The target is the S4 RNA-binding domain of tyrosine--tRNA ligase from Phytoplasma mali, and the binder is a nanobody, a single antibody domain whose three CDR loops usually do most of the binding. Every structure and every binding effect described here was computed; none of these proteins was made or tested in a laboratory. Residues are numbered sequentially along each chain as shown, not by an antibody numbering scheme.

Target sequence: ISLLEALVFTKLTNSKNKAKELISNHAIKIFDQIVDDTELILNIKHSLFNKYILLKKGKRFNALIIF

Starting nanobody, the first incumbent: QVQLVESGGGSVQAGGSLRLSCAASGNISSFYLIGWFRQAPGKEREGVAALNLRDGKPYYADSVKGRFTVSLDNAKNTVYLQMNSLKPEDTALYYCAAFVLTGYSSPRTRLVPFYWGQGTQVTVSA

This is the structural model for those sequences.
């Protein structure tokens, strides 16, 4: 799953275009790391403990993807 | 609103043991996941261990497997991190964090709110 698809799927944003904007503005983190690659494909290496991916938008909004 | 308070940190010699506690102010069984994280000076925060409170399964970072054990005392509303065979590289500020499931419609989960504790210092001397 792409980072763009994940941001829409988790409802951190409403569209892929807005997702690209958020990533470009450094508003998106995977765990504690700012992500600036709009073409990133998520996989197990982005996870905590090979199980959970924590996506963050700004300071308040979080989503957990469970493998 | 939930508060998390870490305790049990301190200074030990390499090879020693410490047990960290994460006490929750609310009903800890309402959380989905409680995790332990650490941050050494000048480094990024990293995951150490987690306990899924729905099925009781623990998870560990590779660097601590076999040395650290996470467990729950439901009666005391507390999650523990037992740290054995401590090494100087384990020196860090240790945090617990709680993840609560809200707004669920599929296998994936949205965490709102997500709670951190204040941290407890662990120092391991050679």
């Amino acid at each position: 799953i792409s980072l763009l698809e994940a941001l829409v799927f988790t409802k951190l944003t409403n569209s892929k275009n807005k997702a690209k904007e958020l990533i470009s503005n450094h508003a998106i983190k995977i765990f504690d790391q700012i992500v600036d690659d709009t073409e990133l494909i998520l996989n197990i290496k982005h996870s905590l403990f090979n199980k959970y991916i924590l996506l963050k938008k700004g300071k308040r909004f979080n989503a957990l993807i469970i493998f | 609103q939930v508060q998390l308070v870490e305790s049990g940190g301190g200074s030990v010699q390499a090879g020693g043991s410490l047990r960290l506690s994460c006490a929750a102010s609310g009903n800890i069984s309402s959380f989905y996941l409680i995790g332990w994280f650490r941050q050494a000076p000048g480094k990024e925060r990293e995951g150490v261990a987690a306990l899924n409170l729905r099925d009781g399964k623990p998870y560990y970072a590779d660097s601590v497997k076999g040395r650290f054990t996470v467990s729950l005392d439901n009666a005391k509303n507390t999650v523990y991190l037992q740290m054995n065979s401590l090494k100087p590289e384990d020196t860090a500020l240790y945090y617990c964090a709680a993840f609560v499931l809200t707004g669920y419609s599929s296998p994936r989960t949205r965490l709102v709110p997500f709670y951190w504790g204040q941290g407890t210092q662990v120092t391991v001397s050679a």

The first mutant carried a single mutation in CDR1, Ser30 to Asp. In the incumbent, Ser30 made no steady contact with the target. The mutant was predicted to bind about as well as the incumbent, which stayed in place. Asp30 made no steady contact either, so the added negative charge probably sat too far from the target to matter.

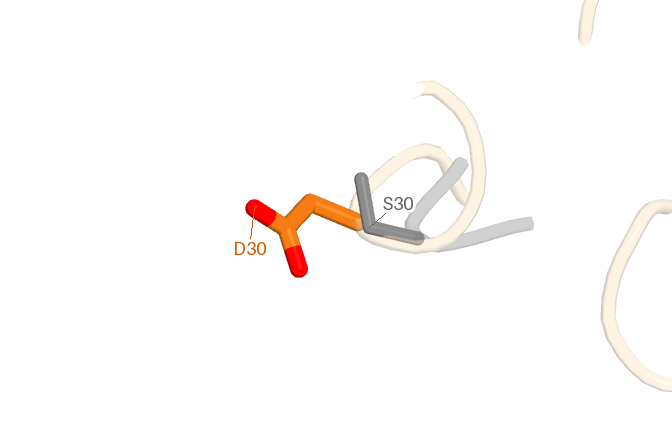
Ser30 to Asp, with the old side chain in gray and the new one in orange; no target residue (these would be blue) is close enough to be drawn. In every panel, a dashed line is a polar contact in that particular model; the text follows the consensus of the predictions, so the two can differ.

The next mutation was in CDR3, Phe99 to Met. Phe99 packed against two target residues, Leu54 and Leu64. The modelled binding was essentially unchanged, and the incumbent was kept. Met99 still packed on the target's Leu64 but no longer on Leu54. Both side chains are large and hydrophobic, which may be why one could stand in for the other against this greasy surface.

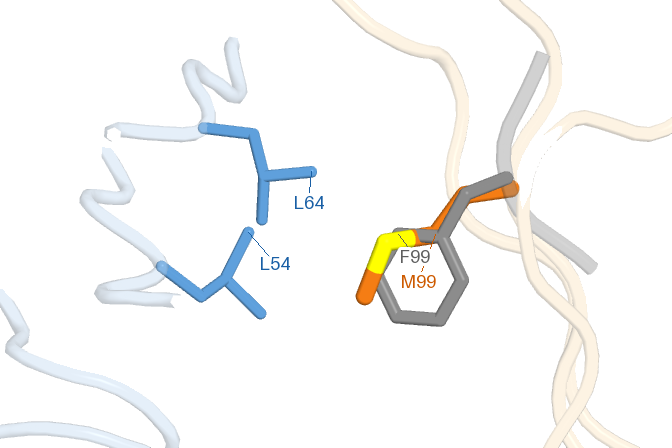
Phe99 to Met, shown with the target's Leu54 and Leu64.

Pro107 to Leu came next, also in CDR3. Pro107 only grazed the target's Ile66. Predicted binding did not change noticeably, so the incumbent remained. Leu107 made the same glancing contact: the larger hydrophobic side chain gained no real hold on Ile66, which fits the flat result.

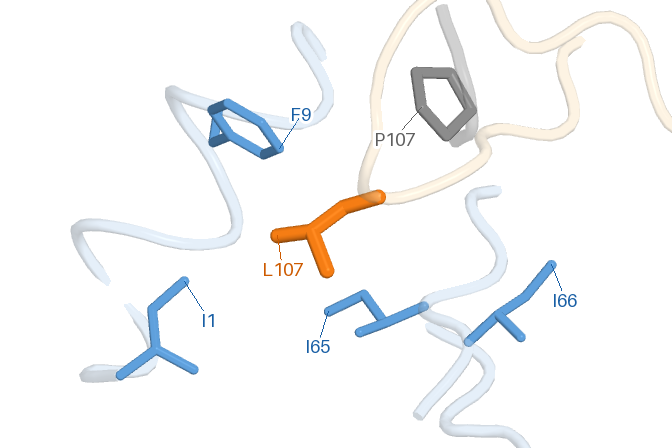
Pro107 to Leu, with the old binder laid onto the new pose and the target's Ile1, Phe9, Ile65 and Ile66 drawn.

One position along, the next mutant changed Arg108 to Leu. Arg108 packed against the target's Phe9. This mutant too was expected to bind about equally well, and the incumbent was not replaced. Leu108 lost the packing on Phe9, but its backbone formed a hydrogen bond with the backbone of the target's Ile66. One contact may have made up for the other.

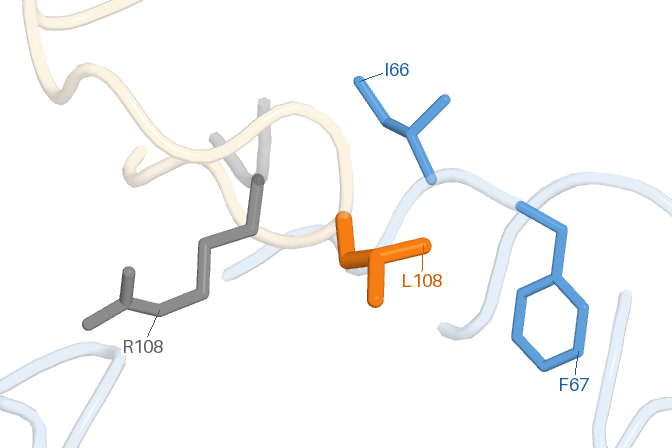
Arg108 to Leu, with the old binder laid onto the new pose and the target's Ile66 and Phe67 drawn.

The following mutant combined two mutations, Leu33 to Tyr in CDR1 and Tyr59 to Lys in CDR2. Leu33 packed on the target's Tyr52, while Tyr59 packed on Phe49, Lys51 and Tyr52 of the target. The pair was predicted to bind worse, and the incumbent stayed. The model could not place this mutant reliably, so there are no new contacts to read. Lys59 would have brought a positive charge toward the target's Lys51, a plausible source of trouble, but the two mutations were made together and neither can be blamed alone.

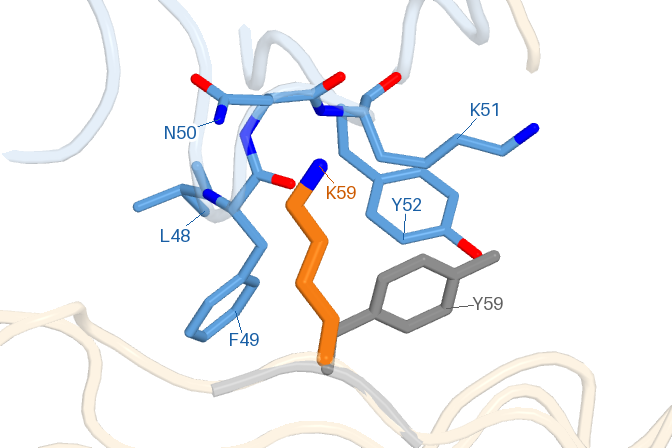
Tyr59 to Lys, with the mutant laid onto the earlier design's pose and the target's Leu48, Phe49, Asn50, Lys51 and Tyr52 drawn.

Attention then returned to CDR3 with Arg110 to Tyr. Arg110 lightly touched the target's Asn62, Ala63 and Leu64. The mutant was predicted to bind neither better nor worse, and the incumbent held. Tyr110 looked better engaged, with a backbone-to-backbone hydrogen bond to the target's Leu64 and packing on Ile66. An aromatic ring suits a hydrophobic neighbor such as Ile66, yet these extra contacts brought no predicted gain, and the contacts do not say why.

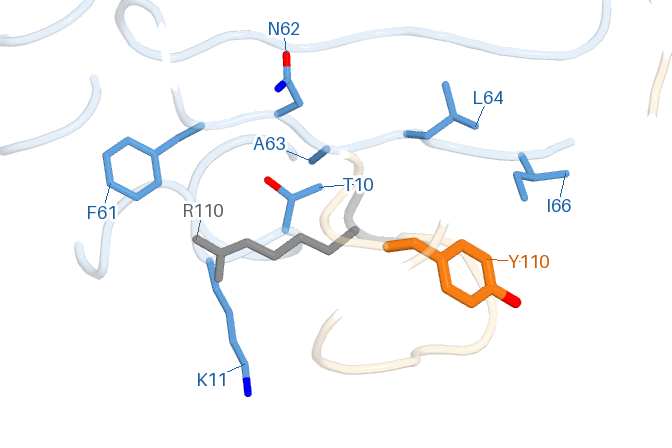
Arg110 to Tyr, shown with the target's Thr10, Lys11, Phe61, Asn62, Ala63, Leu64 and Ile66.

In CDR2, the next mutation was Asn52 to Ser. Asn52 formed a hydrogen bond with the target's Tyr52. Computed binding came out about level, and the incumbent was retained. Ser52, a shorter polar residue, merely brushed Tyr52, and the hydrogen bond was gone. That bond probably contributed little to the predicted affinity.

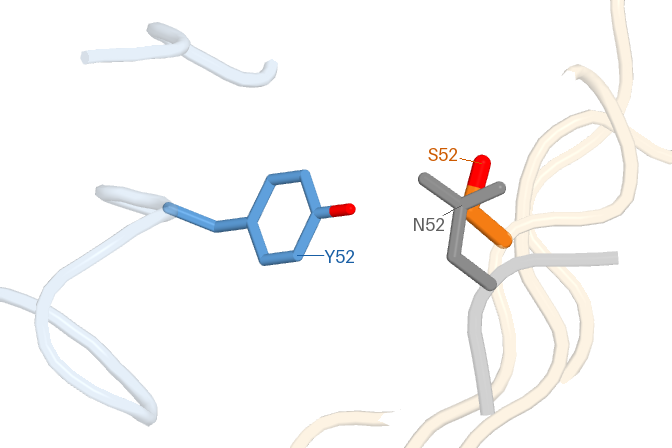
Asn52 to Ser, shown with the target's Tyr52.

Another double mutant followed: Tyr59 to His in CDR2 and Arg110 to Trp in CDR3. As before, Tyr59 packed on the target's Phe49, Lys51 and Tyr52, and Arg110 made light contact with Asn62, Ala63 and Leu64. The pair was predicted to bind about as well as the incumbent, which was kept. His59 preserved all three packing contacts and added a hydrogen bond to the target's Tyr52. Trp110 gained a backbone-to-backbone hydrogen bond with Leu64 and packed on Ile66. Both new side chains are aromatic, which may explain how they kept or made packing contacts, though a paired test cannot show what each did separately.

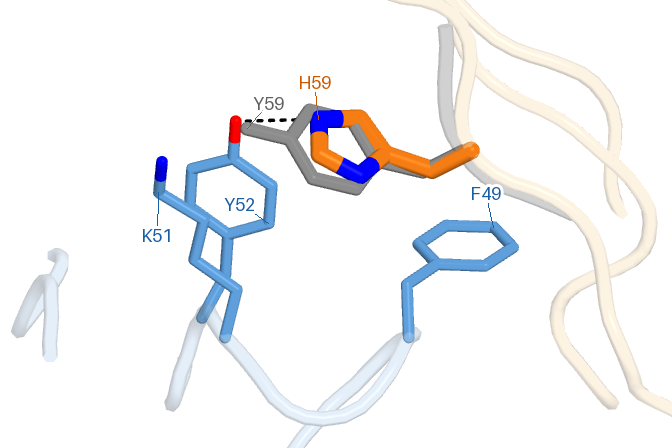
Tyr59 to His, shown with the target's Phe49, Lys51 and Tyr52.

The next mutant joined two CDR3 mutations, Arg108 to His and Phe114 to Val. Arg108 packed on the target's Phe9, and Phe114 only skimmed Asn62. Together they were predicted to bind better, so this mutant became the new incumbent, carrying His108 and Val114 forward. His108 made a backbone-to-backbone hydrogen bond with the target's Ile66, and Val114 now packed on Asn62. Leu108 had made the same backbone bond earlier without a predicted gain, so that bond alone is unlikely to account for the improvement. The smaller Val114 may have fitted better beside Asn62, but neither mutation was tested alone here.

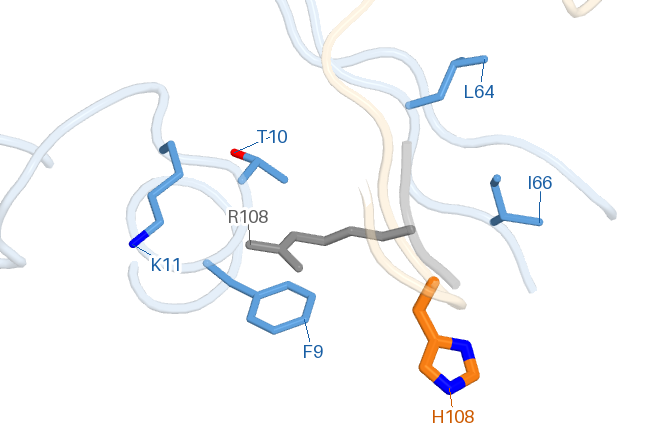
Arg108 to His, shown with the target's Phe9, Thr10, Lys11, Leu64 and Ile66.

Built on that new incumbent, the next mutant changed Tyr32 to Trp in CDR1 and Tyr104 to Leu in CDR3. Tyr32 packed on the target's Tyr52, Leu64 and Ile66, and Tyr104 packed on Lys11. The predicted binding was worse, and the incumbent stayed. No dependable pose emerged, so the new contacts are unknown. Trp is bulkier than Tyr and may have crowded the site, but the loss of the aromatic ring at 104 is an equally open explanation.

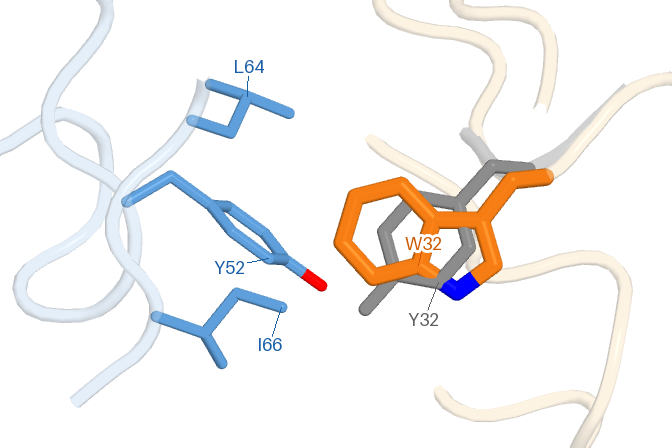
Tyr32 to Trp, shown with the target's Tyr52, Leu64 and Ile66.

A gentler mutation at the same CDR1 position came next, Tyr32 to Phe, which removes only the hydroxyl group. Tyr32 still packed on Tyr52, Leu64 and Ile66 of the target. The mutant was modelled as binding about the same, and the incumbent did not change. Phe32 packed on the same three residues, which suggests that the ring matters more here than the hydroxyl.

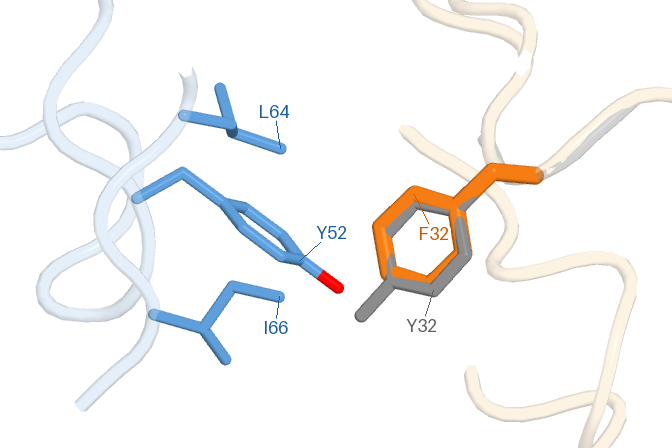
Tyr32 to Phe, shown with the target's Tyr52, Leu64 and Ile66.

Next, Pro113 in CDR3 was changed to Asp. Pro113 just touched the target's Asn62. This mutant was predicted to bind far better and became the incumbent, now with His108, Asp113 and Val114. Asp113 itself made only light contact with the target's Arg60 and Asn62. Elsewhere, the binder's Phe37 gained packing on Phe49, and its Tyr60 (through its backbone) and Asp62 each gained a hydrogen bond to Asn50, while Tyr32 lost its packing on Ile66. A negative charge near the positive Arg60 is a likely help, but such slight direct contact does not fully explain so large a predicted gain.

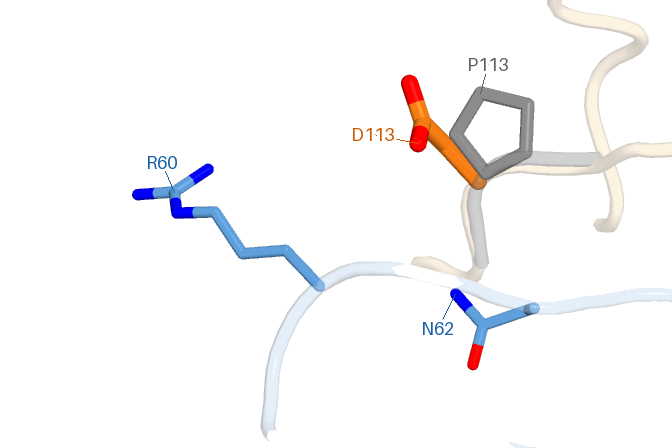
Pro113 to Asp, shown with the target's Arg60 and Asn62.

The next mutant paired Tyr32 to Phe with Arg110 to Leu. In this incumbent, Tyr32 packed on the target's Tyr52 and Leu64, while Arg110 shared a backbone-to-backbone hydrogen bond with Leu64 and packed on Ile66. The double mutant was predicted to bind worse, leaving the incumbent in place. Both new residues kept those listed contacts. Around them, Ser105 gained packing on the target's Thr10 and Lys11, and Thr109 on Ile65, but Tyr60 lost its hydrogen bond to Asn50 and Tyr104 its packing on Lys11. Those losses may have contributed. Phe32 had been neutral by itself in the previous incumbent, which casts some suspicion on Leu110 without proving it.

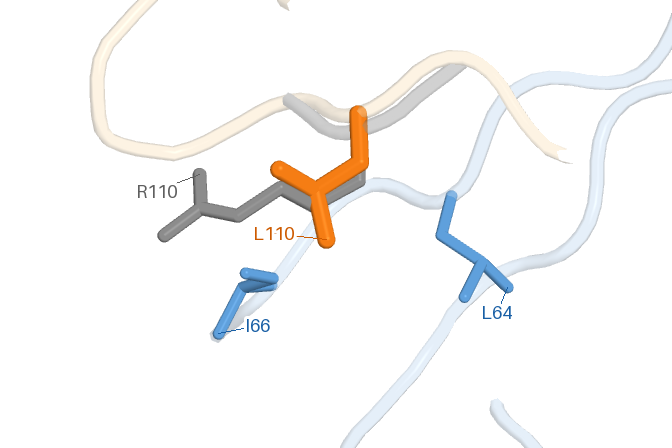
Arg110 to Leu, shown with the target's Leu64 and Ile66.

Position 107 was then revisited with Pro107 to Thr. Pro107 still did no more than graze the target's Ile66. The predicted binding was about equal, and the incumbent carried on. Thr107 made the same faint contact. Proline, leucine and threonine differ in size and polarity, yet none gained a firm hold, so this position probably has little influence.

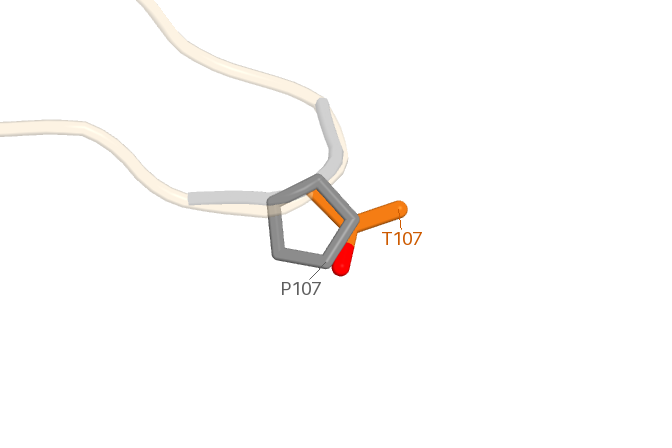
Pro107 to Thr; no target residue is close enough to be drawn.

Leu111 to His followed, again in CDR3. Leu111 packed on the target's Ala63. The mutant was expected to bind much as the incumbent did, and the incumbent was kept. His111 still packed on Ala63, added packing on Lys11, and its side chain formed a hydrogen bond to the backbone of Thr10. Meanwhile, Val114 lost its packing on Asn62. The polar gains may have been offset by that loss.

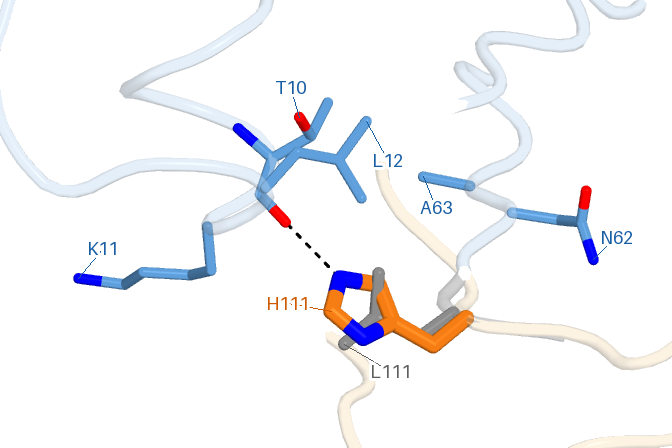
Leu111 to His, shown with the target's Thr10, Lys11, Leu12, Asn62 and Ala63.

The next mutant combined Thr109 to Val with Arg110 to Leu. Thr109 packed on the target's Thr10, and Arg110 kept its backbone bond to Leu64 and its packing on Ile66. The pair was predicted to bind worse, and the incumbent stood. Val109 packed on Phe9 as well as Thr10, and Leu110 held the same contacts as Arg110, but Tyr104 again lost its packing on Lys11. The local contacts do not explain the decline, and the pairing leaves the responsibility shared.

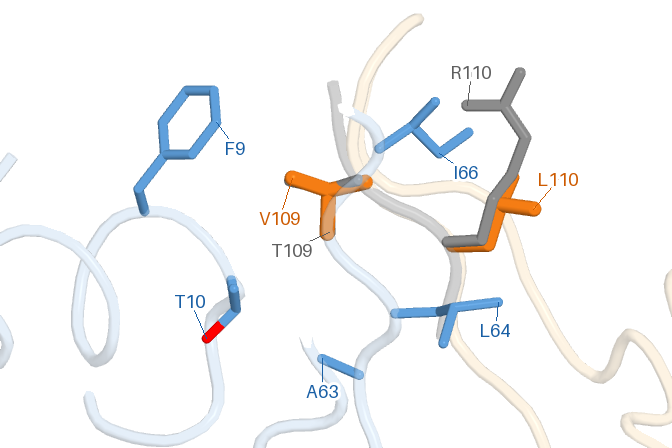
Thr109 to Val and Arg110 to Leu, shown with the target's Phe9, Thr10, Ala63, Leu64 and Ile66.

That leaves the mutant with His108, Asp113 and Val114 as the best overall, predicted to bind far better than the starting nanobody.

Final nanobody: QVQLVESGGGSVQAGGSLRLSCAASGNISSFYLIGWFRQAPGKEREGVAALNLRDGKPYYADSVKGRFTVSLDNAKNTVYLQMNSLKPEDTALYYCAAFVLTGYSSPHTRLVDVYWGQGTQVTVSA

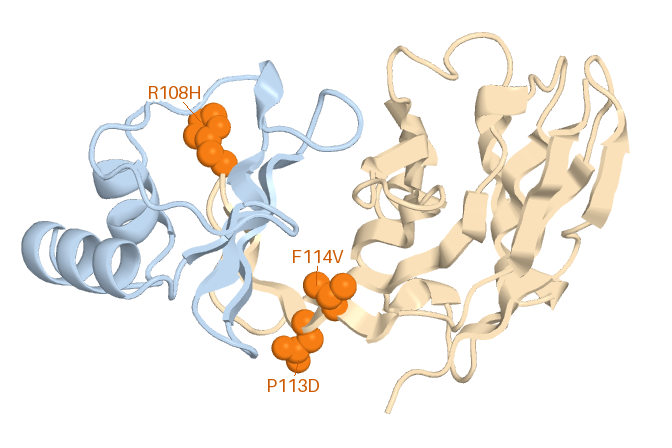
The whole final complex, with the target in pale blue, the binder in pale orange and the side chains that differ from the start as orange spheres.

What this target wants, as far as the predictions show, is a hydrophobic and aromatic core with well-placed charges at its edges. The binder's Tyr32 and Phe99 cover the target's Tyr52, Leu54 and Leu64. Position 32 favors an aromatic ring of moderate size, since Phe did as well as Tyr alone, while Trp appeared only in a losing pair. Position 99 accepts a large hydrophobic side chain, Phe or Met. Position 59, beside the target's Lys51 and Tyr52, seems to suit an aromatic residue; Lys there is best avoided, though it was tested only alongside another mutation.

On the framework, Phe37 and Arg45 pack on the target's Phe31, Arg45 also forms a salt bridge with Asp32, and Glu44 hydrogen-bonds to Gln33. These positions were never varied, so keeping them is prudent rather than proven. Along CDR3, backbone hydrogen bonds from positions 108, 110 and 112 reach the target's Ile66, Leu64 and Asn62. His108 with Val114 is a favored pair whose credit cannot be divided. Asp113, near Arg60, has the clearest support: a negative charge is favored there. Leu110 is worth avoiding in this final context, as it appeared in two losing pairs, although Tyr alone and Trp in a pair were tolerated at 110 in the starting design. Positions 30 and 107 offer little leverage, and added contacts, as Tyr110 and His111 showed, do not guarantee stronger predicted binding.